# Mutating a minibinder against a Streptomyces MarR regulator

The target is a MarR-family DNA-binding transcriptional regulator from an unclassified Streptomyces.

Target sequence: MTVERQPDGAEPPREDLIDRIERQTAFLNRNFELLHRRSRTHSEMDRAEYLMLRTLGAAPEPPDINALATMLGLNPSTAGRQVAALRRKGFATTTPDPADRRRSLITPTETGRRLAAEERLRRQEGFADLLAGWDEEDLRLLGEMFRKYNAAVARKHFTREP

Starting minibinder: SPHKYAAGDLIIDLYEALDEGESLEKIEDIAKRYYDAATAAGMNVPKELQGIIDNTDNEDAIALLREYQAL

Backbone model:
């Protein structure tokens, strides 16, 4: 840091703010990978399957495979593989849409919902431990900033309609 | 699009057939129907097929899918 930063409260140039964000996301990527490798969970589902089940559980209506792919930023073939794996494990099912039988809707099974909820609680305990020293304002701010960032990524890169 | 809906159902069926070790005849039938539906829907078919190829070790199915990828 140089003496050239005259006022401490001065707004840094936008490019400096972007540089700070880029640097922190690079560390976040490494740290998420480190934490995943240190995970002690013996879950029957991997990270991608967990995210899919969590997404299905949060959806206001059961999606078809194309909608699910868009929600997760996947091409349909990748989403199809994960749905097939979830069906094989008994964690999700597909049924014809009663309103439009040309498509199938994807829903978690009772087993899938229970196992995803157990995995979610274990992950929440990890966050609670990691962030134990944080005050509520910082927790709220971090959660909101992640929400905004994830929404920007989704808006830019996940939306596709034929 | 009814074509995109059909492609979505067919991709799940294709992965299940690969996972269950179904006959190449059955896999080929599903793959052809998938290719036709995905093409009609305007999807990026070479990219979608590459995802499937990358996730199976069935050499006969891989060869089949690569033929469709080259179209």

Every structure and outcome here is computed by a prediction model, with no binding measured.

## Round 1: Lys4Met/Tyr15Leu/Glu48Arg

What do two mutations in helix 1 and a charge reversal in helix 3 do?

Result: The variant ranks worse than the starting design, our template, and has no reliable pose. In the template, Lys4 touches target Asn66, Tyr15 lies against target Gly80 and Arg81, and Glu48 hydrogen-bonds to target Ser77. Any of the three mutations could be responsible.

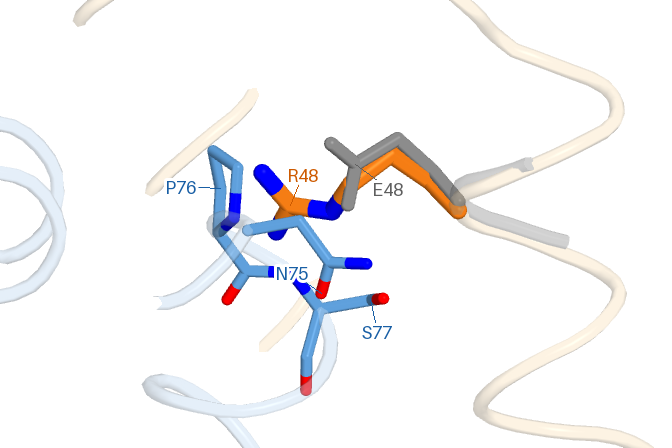
Glu48Arg overlaid on the template's pose near Asn75, Pro76 and Ser77, with the old side chain gray, the new one orange and target residues blue. In every panel, a dashed line is a polar contact in that particular model; some don't hold up in repeat predictions, and the text doesn't count them.

## Round 2: Ile11Leu

Can leucine stand in for its isomer in helix 1?

Result: The predicted effect is negative. Ile11 rests against target Ser77, while the leucine variant cannot be placed with confidence. Both are equally hydrophobic, so side-chain shape probably matters here.

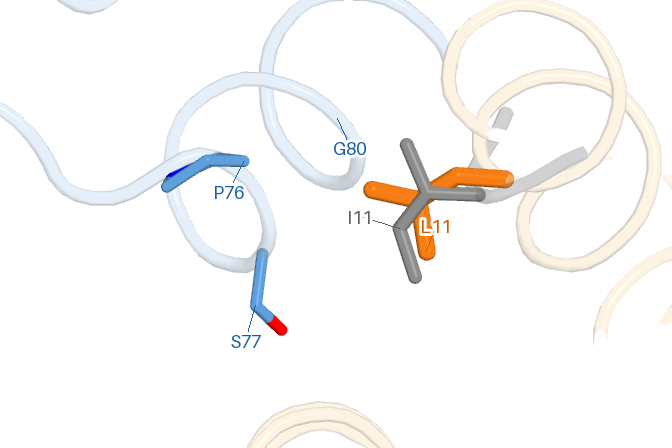
Ile11Leu beside target Pro76, Ser77 and Gly80.

## Round 3: Tyr5His/Ile12Leu/Ala41Glu

How do two helix 1 swaps combine with a new charge in helix 2?

Result: This is a poorer predicted binder, and its pose is uncertain. Tyr5 originally lies against target Arg102 and Arg103, and Ile12 against target Ile65, Val83 and Arg87. Ala41 has no consistent target contact. Reshaping the hydrophobic contact at position 12 may hurt, but that is not tested alone.

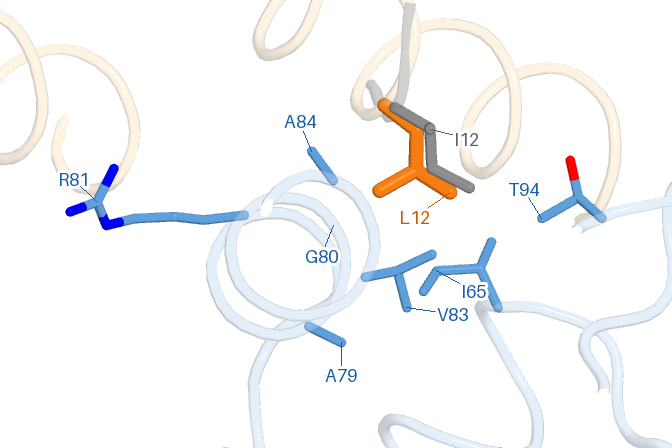
Ile12Leu overlaid on the template's pose near target Ile65, Val83 and Ala84.

## Round 4: Tyr15Trp/Glu48Arg/Asn55Met

What about a larger ring in helix 1 and longer side chains in helix 3?

Result: The variant is predicted to bind worse, with no dependable pose. Tyr15 and Asn55 both meet target Arg81 in the template, and methionine cannot reproduce the asparagine's hydrogen bond. Glu48 is also replaced, so the cause stays open.

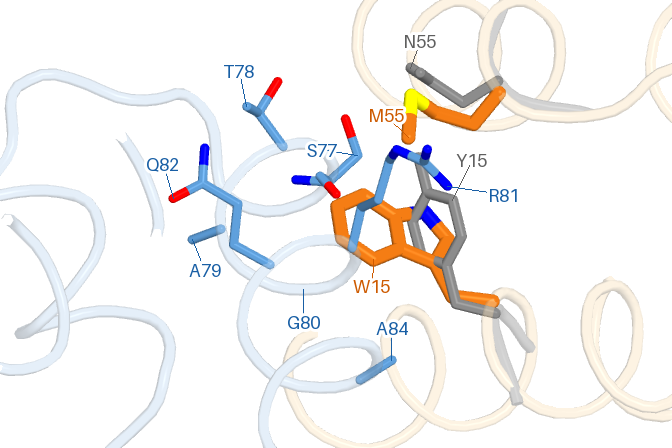
Tyr15Trp and Asn55Met overlaid on the template's pose around target Gly80 and Arg81.

## Round 5: Ile52Ser

Does a small polar residue suit this spot in helix 3?

Result: It ranks worse. Ile52 only grazes target Ser77, so contacts hardly explain why the pose becomes uncertain. The isoleucine may support the binder's own fold.

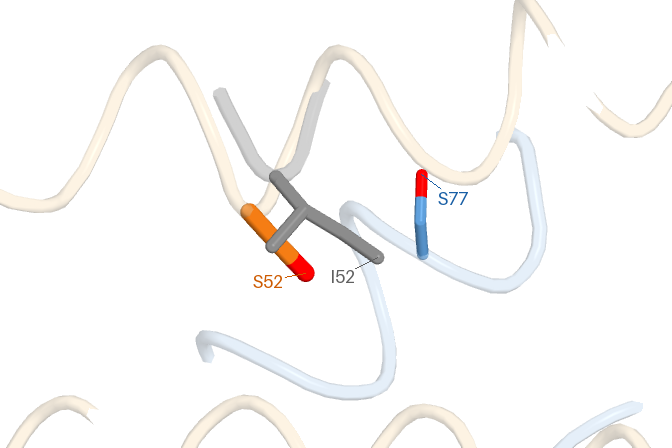
Ile52Ser overlaid on the template's pose beside target Ser77.

## Round 6: Ser1Met/Tyr5Leu/Glu48Asp

What follows from a new first residue, an aliphatic position 5 and a shorter acid?

Result: The predicted effect is negative, and no trustworthy pose emerges. Ser1 has no steady target contact to lose. Leucine removes the ring lying against target Arg102 and Arg103, and aspartate may be too short to reach target Ser77, though neither idea is isolated.

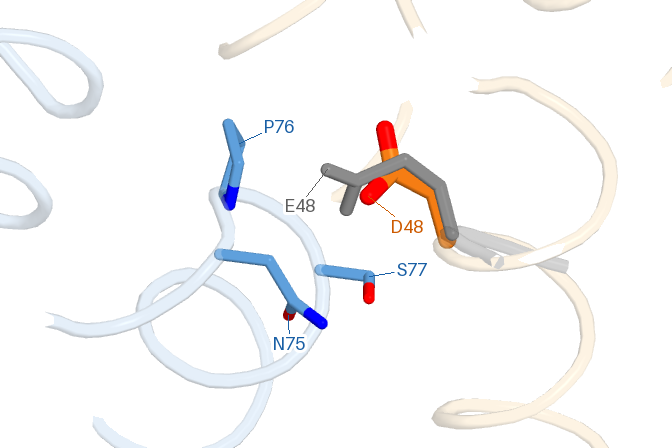
Glu48Asp overlaid on the template's pose near target Asn75, Pro76 and Ser77.

## Round 7: Pro2Asp/Tyr5Trp/Ile12Met

How does helix 1 take three mutations at once?

Result: The variant is a poorer predicted binder, without a settled pose. Pro2 and Tyr5 both touch target Arg102 in the template, and flexible methionine replaces the branched Ile12 beside target Ile65 and Val83. Their effects cannot be separated.

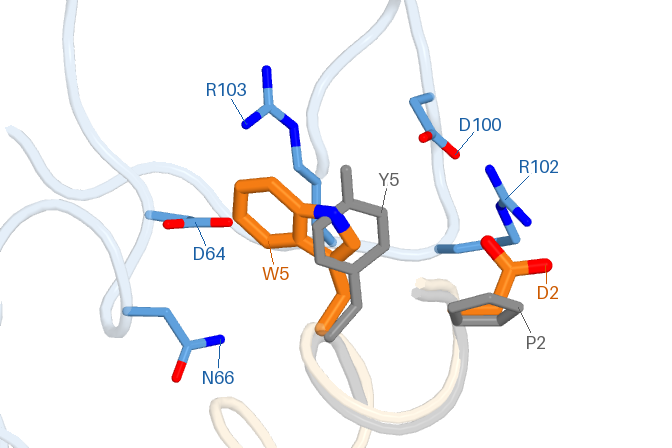
Tyr5Trp and Pro2Asp overlaid on the template's pose near target Asp100, Arg102 and Arg103.

## Round 8: Tyr15Phe

What happens when this helix 1 ring loses its hydroxyl?

Result: The variant is predicted to bind better and becomes the template. Phe15 keeps the contacts with target Gly80 and Arg81 and adds Ser77, suggesting that the ring is the useful part.

Elsewhere, binder Ile11 reaches target Pro76, and Ile52 forms a backbone hydrogen bond to target Ser77. Binder Met43 and Glu48 stop packing against Pro76, and Lys4 loses its backbone hydrogen bond to target Asn66.

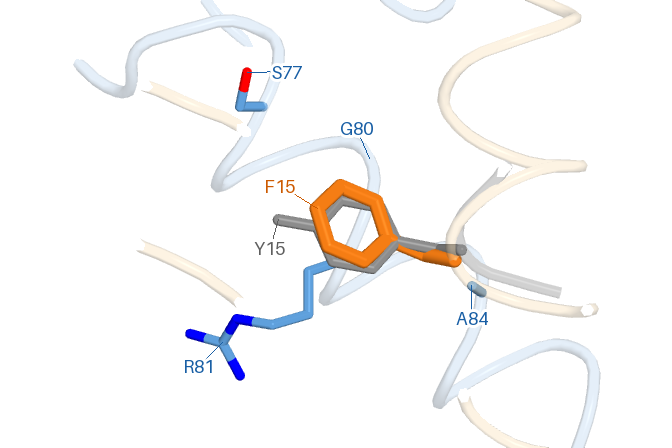
Tyr15Phe beside target Ser77, Gly80, Arg81 and Ala84.

## Round 9: Phe15Leu/Glu16Thr/Glu48Tyr

What if leucine replaces that ring and two glutamates turn neutral?

Result: The design ranks far worse, and its placement is unreliable. It gives up both the ring against target Arg81 and the acid that lets Glu16 form a salt bridge with target Arg87. Glu48 only brushes target Pro76 and Ser77 in this template. No single mutation can be blamed.

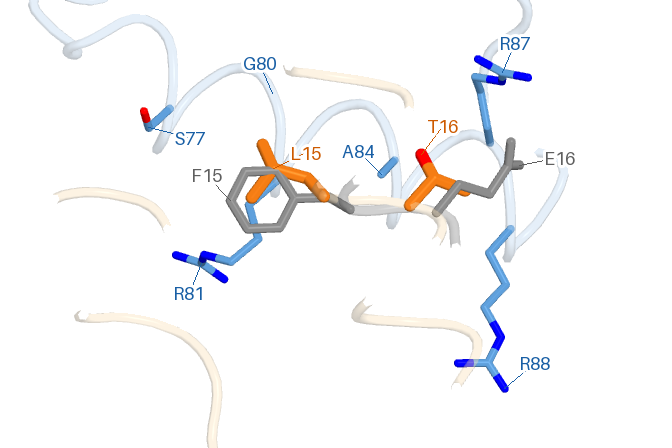
Phe15Leu and Glu16Thr overlaid on the template's pose near target Arg81, Ala84 and Arg87.

## Round 10: Asp9Gly

Does position 9 in helix 1 need a side chain?

Result: The ranking is about the same, and the template stays. Asp9 hydrogen-bonds to target Ser104, which glycine scarcely reaches, and binder Ile11 loses target Pro76. The aspartate apparently contributes little on balance.

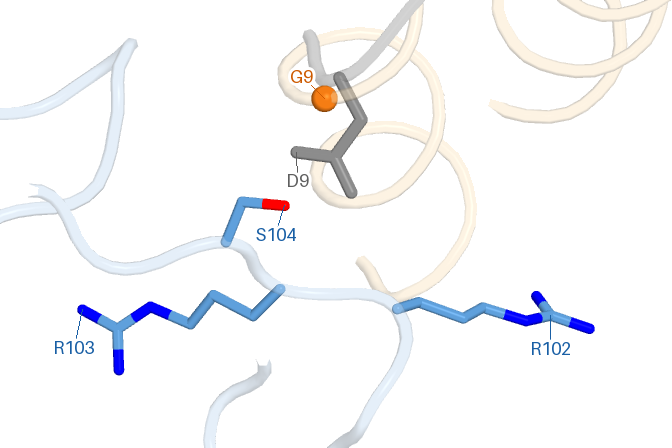
Asp9Gly near target Arg102, Arg103 and Ser104.

## Round 11: Asp9Asn

How does an amide fare in the same place?

Result: The predicted effect is positive, making this the new template. Asn9 keeps the hydrogen bond to target Ser104 and adds one to the backbone of target Arg102, although binder Ile11 again loses target Pro76. An amide can donate a hydrogen bond to a backbone carbonyl, which neither charged aspartate nor glycine offers as a side chain. That may explain the gain.

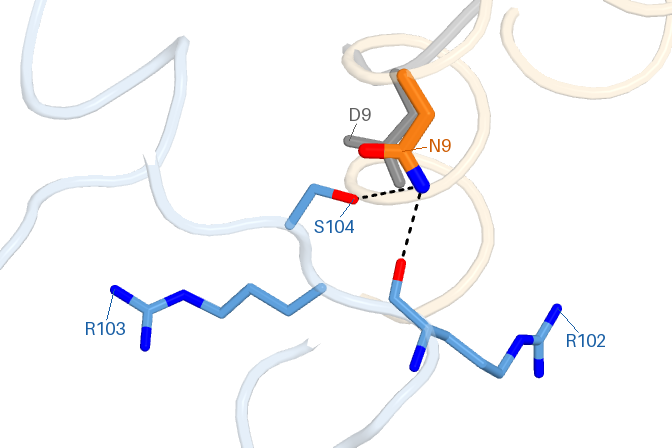
Asp9Asn near target Arg102, Arg103 and Ser104.

## Round 12: Pro46Ala

Does the proline early in helix 3 matter?

Result: Predicted binding is essentially unchanged, so Pro46 stays. Neither residue makes steady contact with the target.

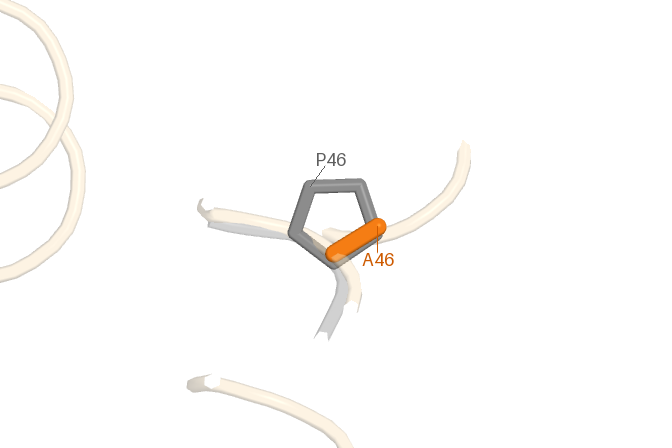
Pro46Ala, with no target residue close enough to draw.

## Round 13: Tyr34Trp/Gly51Ala/Leu65Val

What comes of one mutation each in helices 2, 3 and 4?

Result: This is a far better predicted binder, and all three mutations enter the template. Gly51 only skims target Ser77, whereas Ala51 rests against target Asn75. Trp34 grazes Ser77, where the tyrosine had no steady contact, and binder position 65 still has none.

Binder Met43 and Glu48 regain target Pro76, and Lys4 packs against target Asn66. Binder Ile12 and Asp13 lose their packing and salt bridge, respectively, with target Arg87, and Phe15 leaves Ser77. Alanine may steady helix 3 while the other two adjust the fold, but the credit belongs to the set.

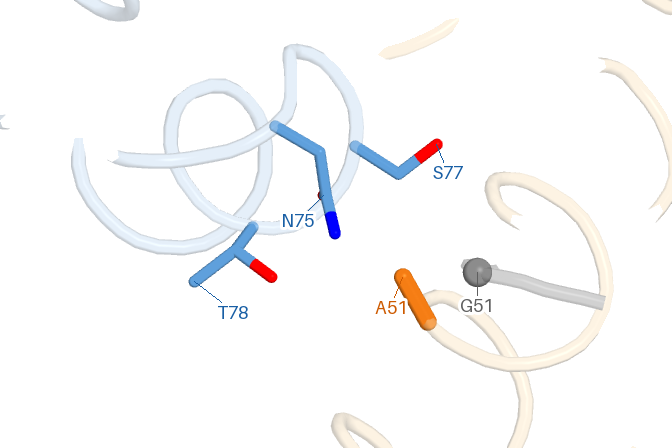
Gly51Ala beside target Asn75, Ser77 and Thr78.

## Round 14: Tyr5Arg

How does a positive charge do near the start of helix 1?

Result: The variant is predicted to bind worse. Tyr5 lies against target Arg102 and Arg103. Arg5 gains a salt bridge with target Asp100, but loses Arg102 and brings its charge close to Arg103. Repulsion plausibly outweighs the new pairing.

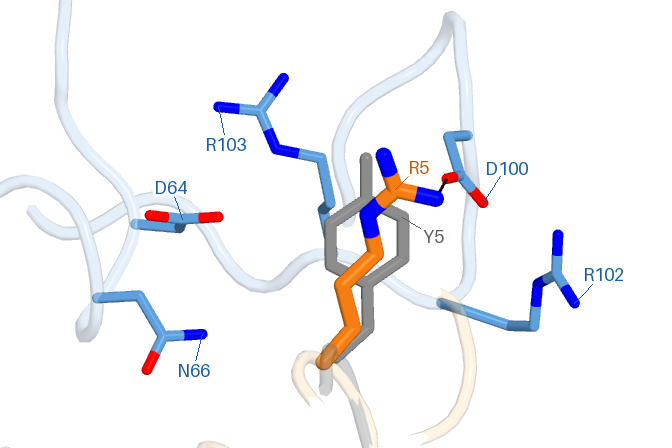
Tyr5Arg near target Asp100, Arg102 and Arg103.

## Round 15: Phe15Asp

Can an acid take the ring's place at position 15?

Result: The predicted effect is strongly negative. Phe15 packs against target Arg81, and with aspartate the model finds no convincing pose. Despite the arginine's charge, this site seems to favor a broad nonpolar surface.

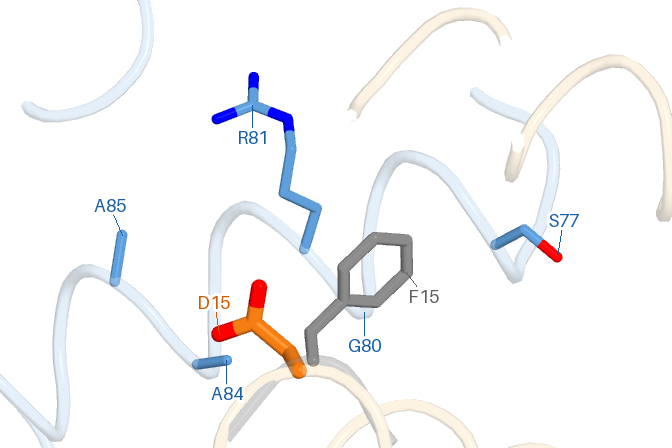
Phe15Asp overlaid on the template's pose near target Gly80, Arg81 and Ala84.

## Round 16: Tyr5His

What does a smaller ring do at position 5 on its own?

Result: It ranks about level, and Tyr5 stays. His5 keeps target Arg103 but loses Arg102. Histidine is mostly neutral, so it may avoid the repulsion inferred for arginine. This hints that the other mutations drove round 3, although the template has since changed.

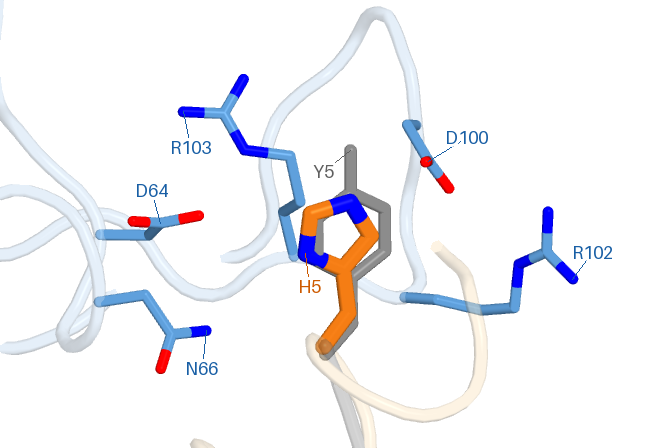
Tyr5His near target Asp100, Arg102 and Arg103.

## The final design

The best design comes from round 13 and carries Asp9Asn/Tyr15Phe/Tyr34Trp/Gly51Ala/Leu65Val. It ranks far better than the start, with a confidently predicted interface.

Final sequence: SPHKYAAGNLIIDLFEALDEGESLEKIEDIAKRWYDAATAAGMNVPKELQAIIDNTDNEDAIALVREYQAL

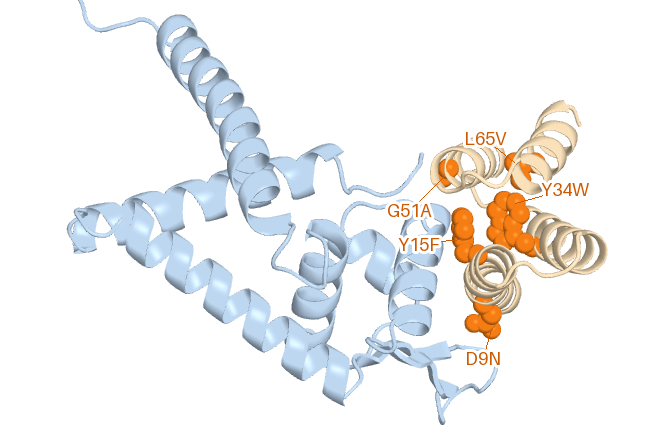
The final complex, with the target pale blue, the binder pale orange and side chains that differ from the start as orange spheres.

## What this target wants

Along binder helix 1, the predictions favor a neutral ring at position 5 against target Arg103, an amide at 9 for target Ser104 and the Arg102 backbone, isoleucine at 11 against target Ser77, and phenylalanine at 15 against target Arg81. Binder Ile12 covers target Ile65, Val83 and Ala84, while Glu16 and Asp19 pair with target Arg87 and Arg88, though none of these three is tested alone.

In helix 3, the modelled interface uses Glu48 to hydrogen-bond with target Ser77 and Asn55 with target Thr78. Ala51 against target Asn75 is favored in combination with binder Trp34 and Val65.

The predictions argue against arginine at binder position 5, leucine at 11, aspartate at 15 and serine at 52. Every variant replacing Ile12 or Glu48 also ranks worse, but always alongside other mutations.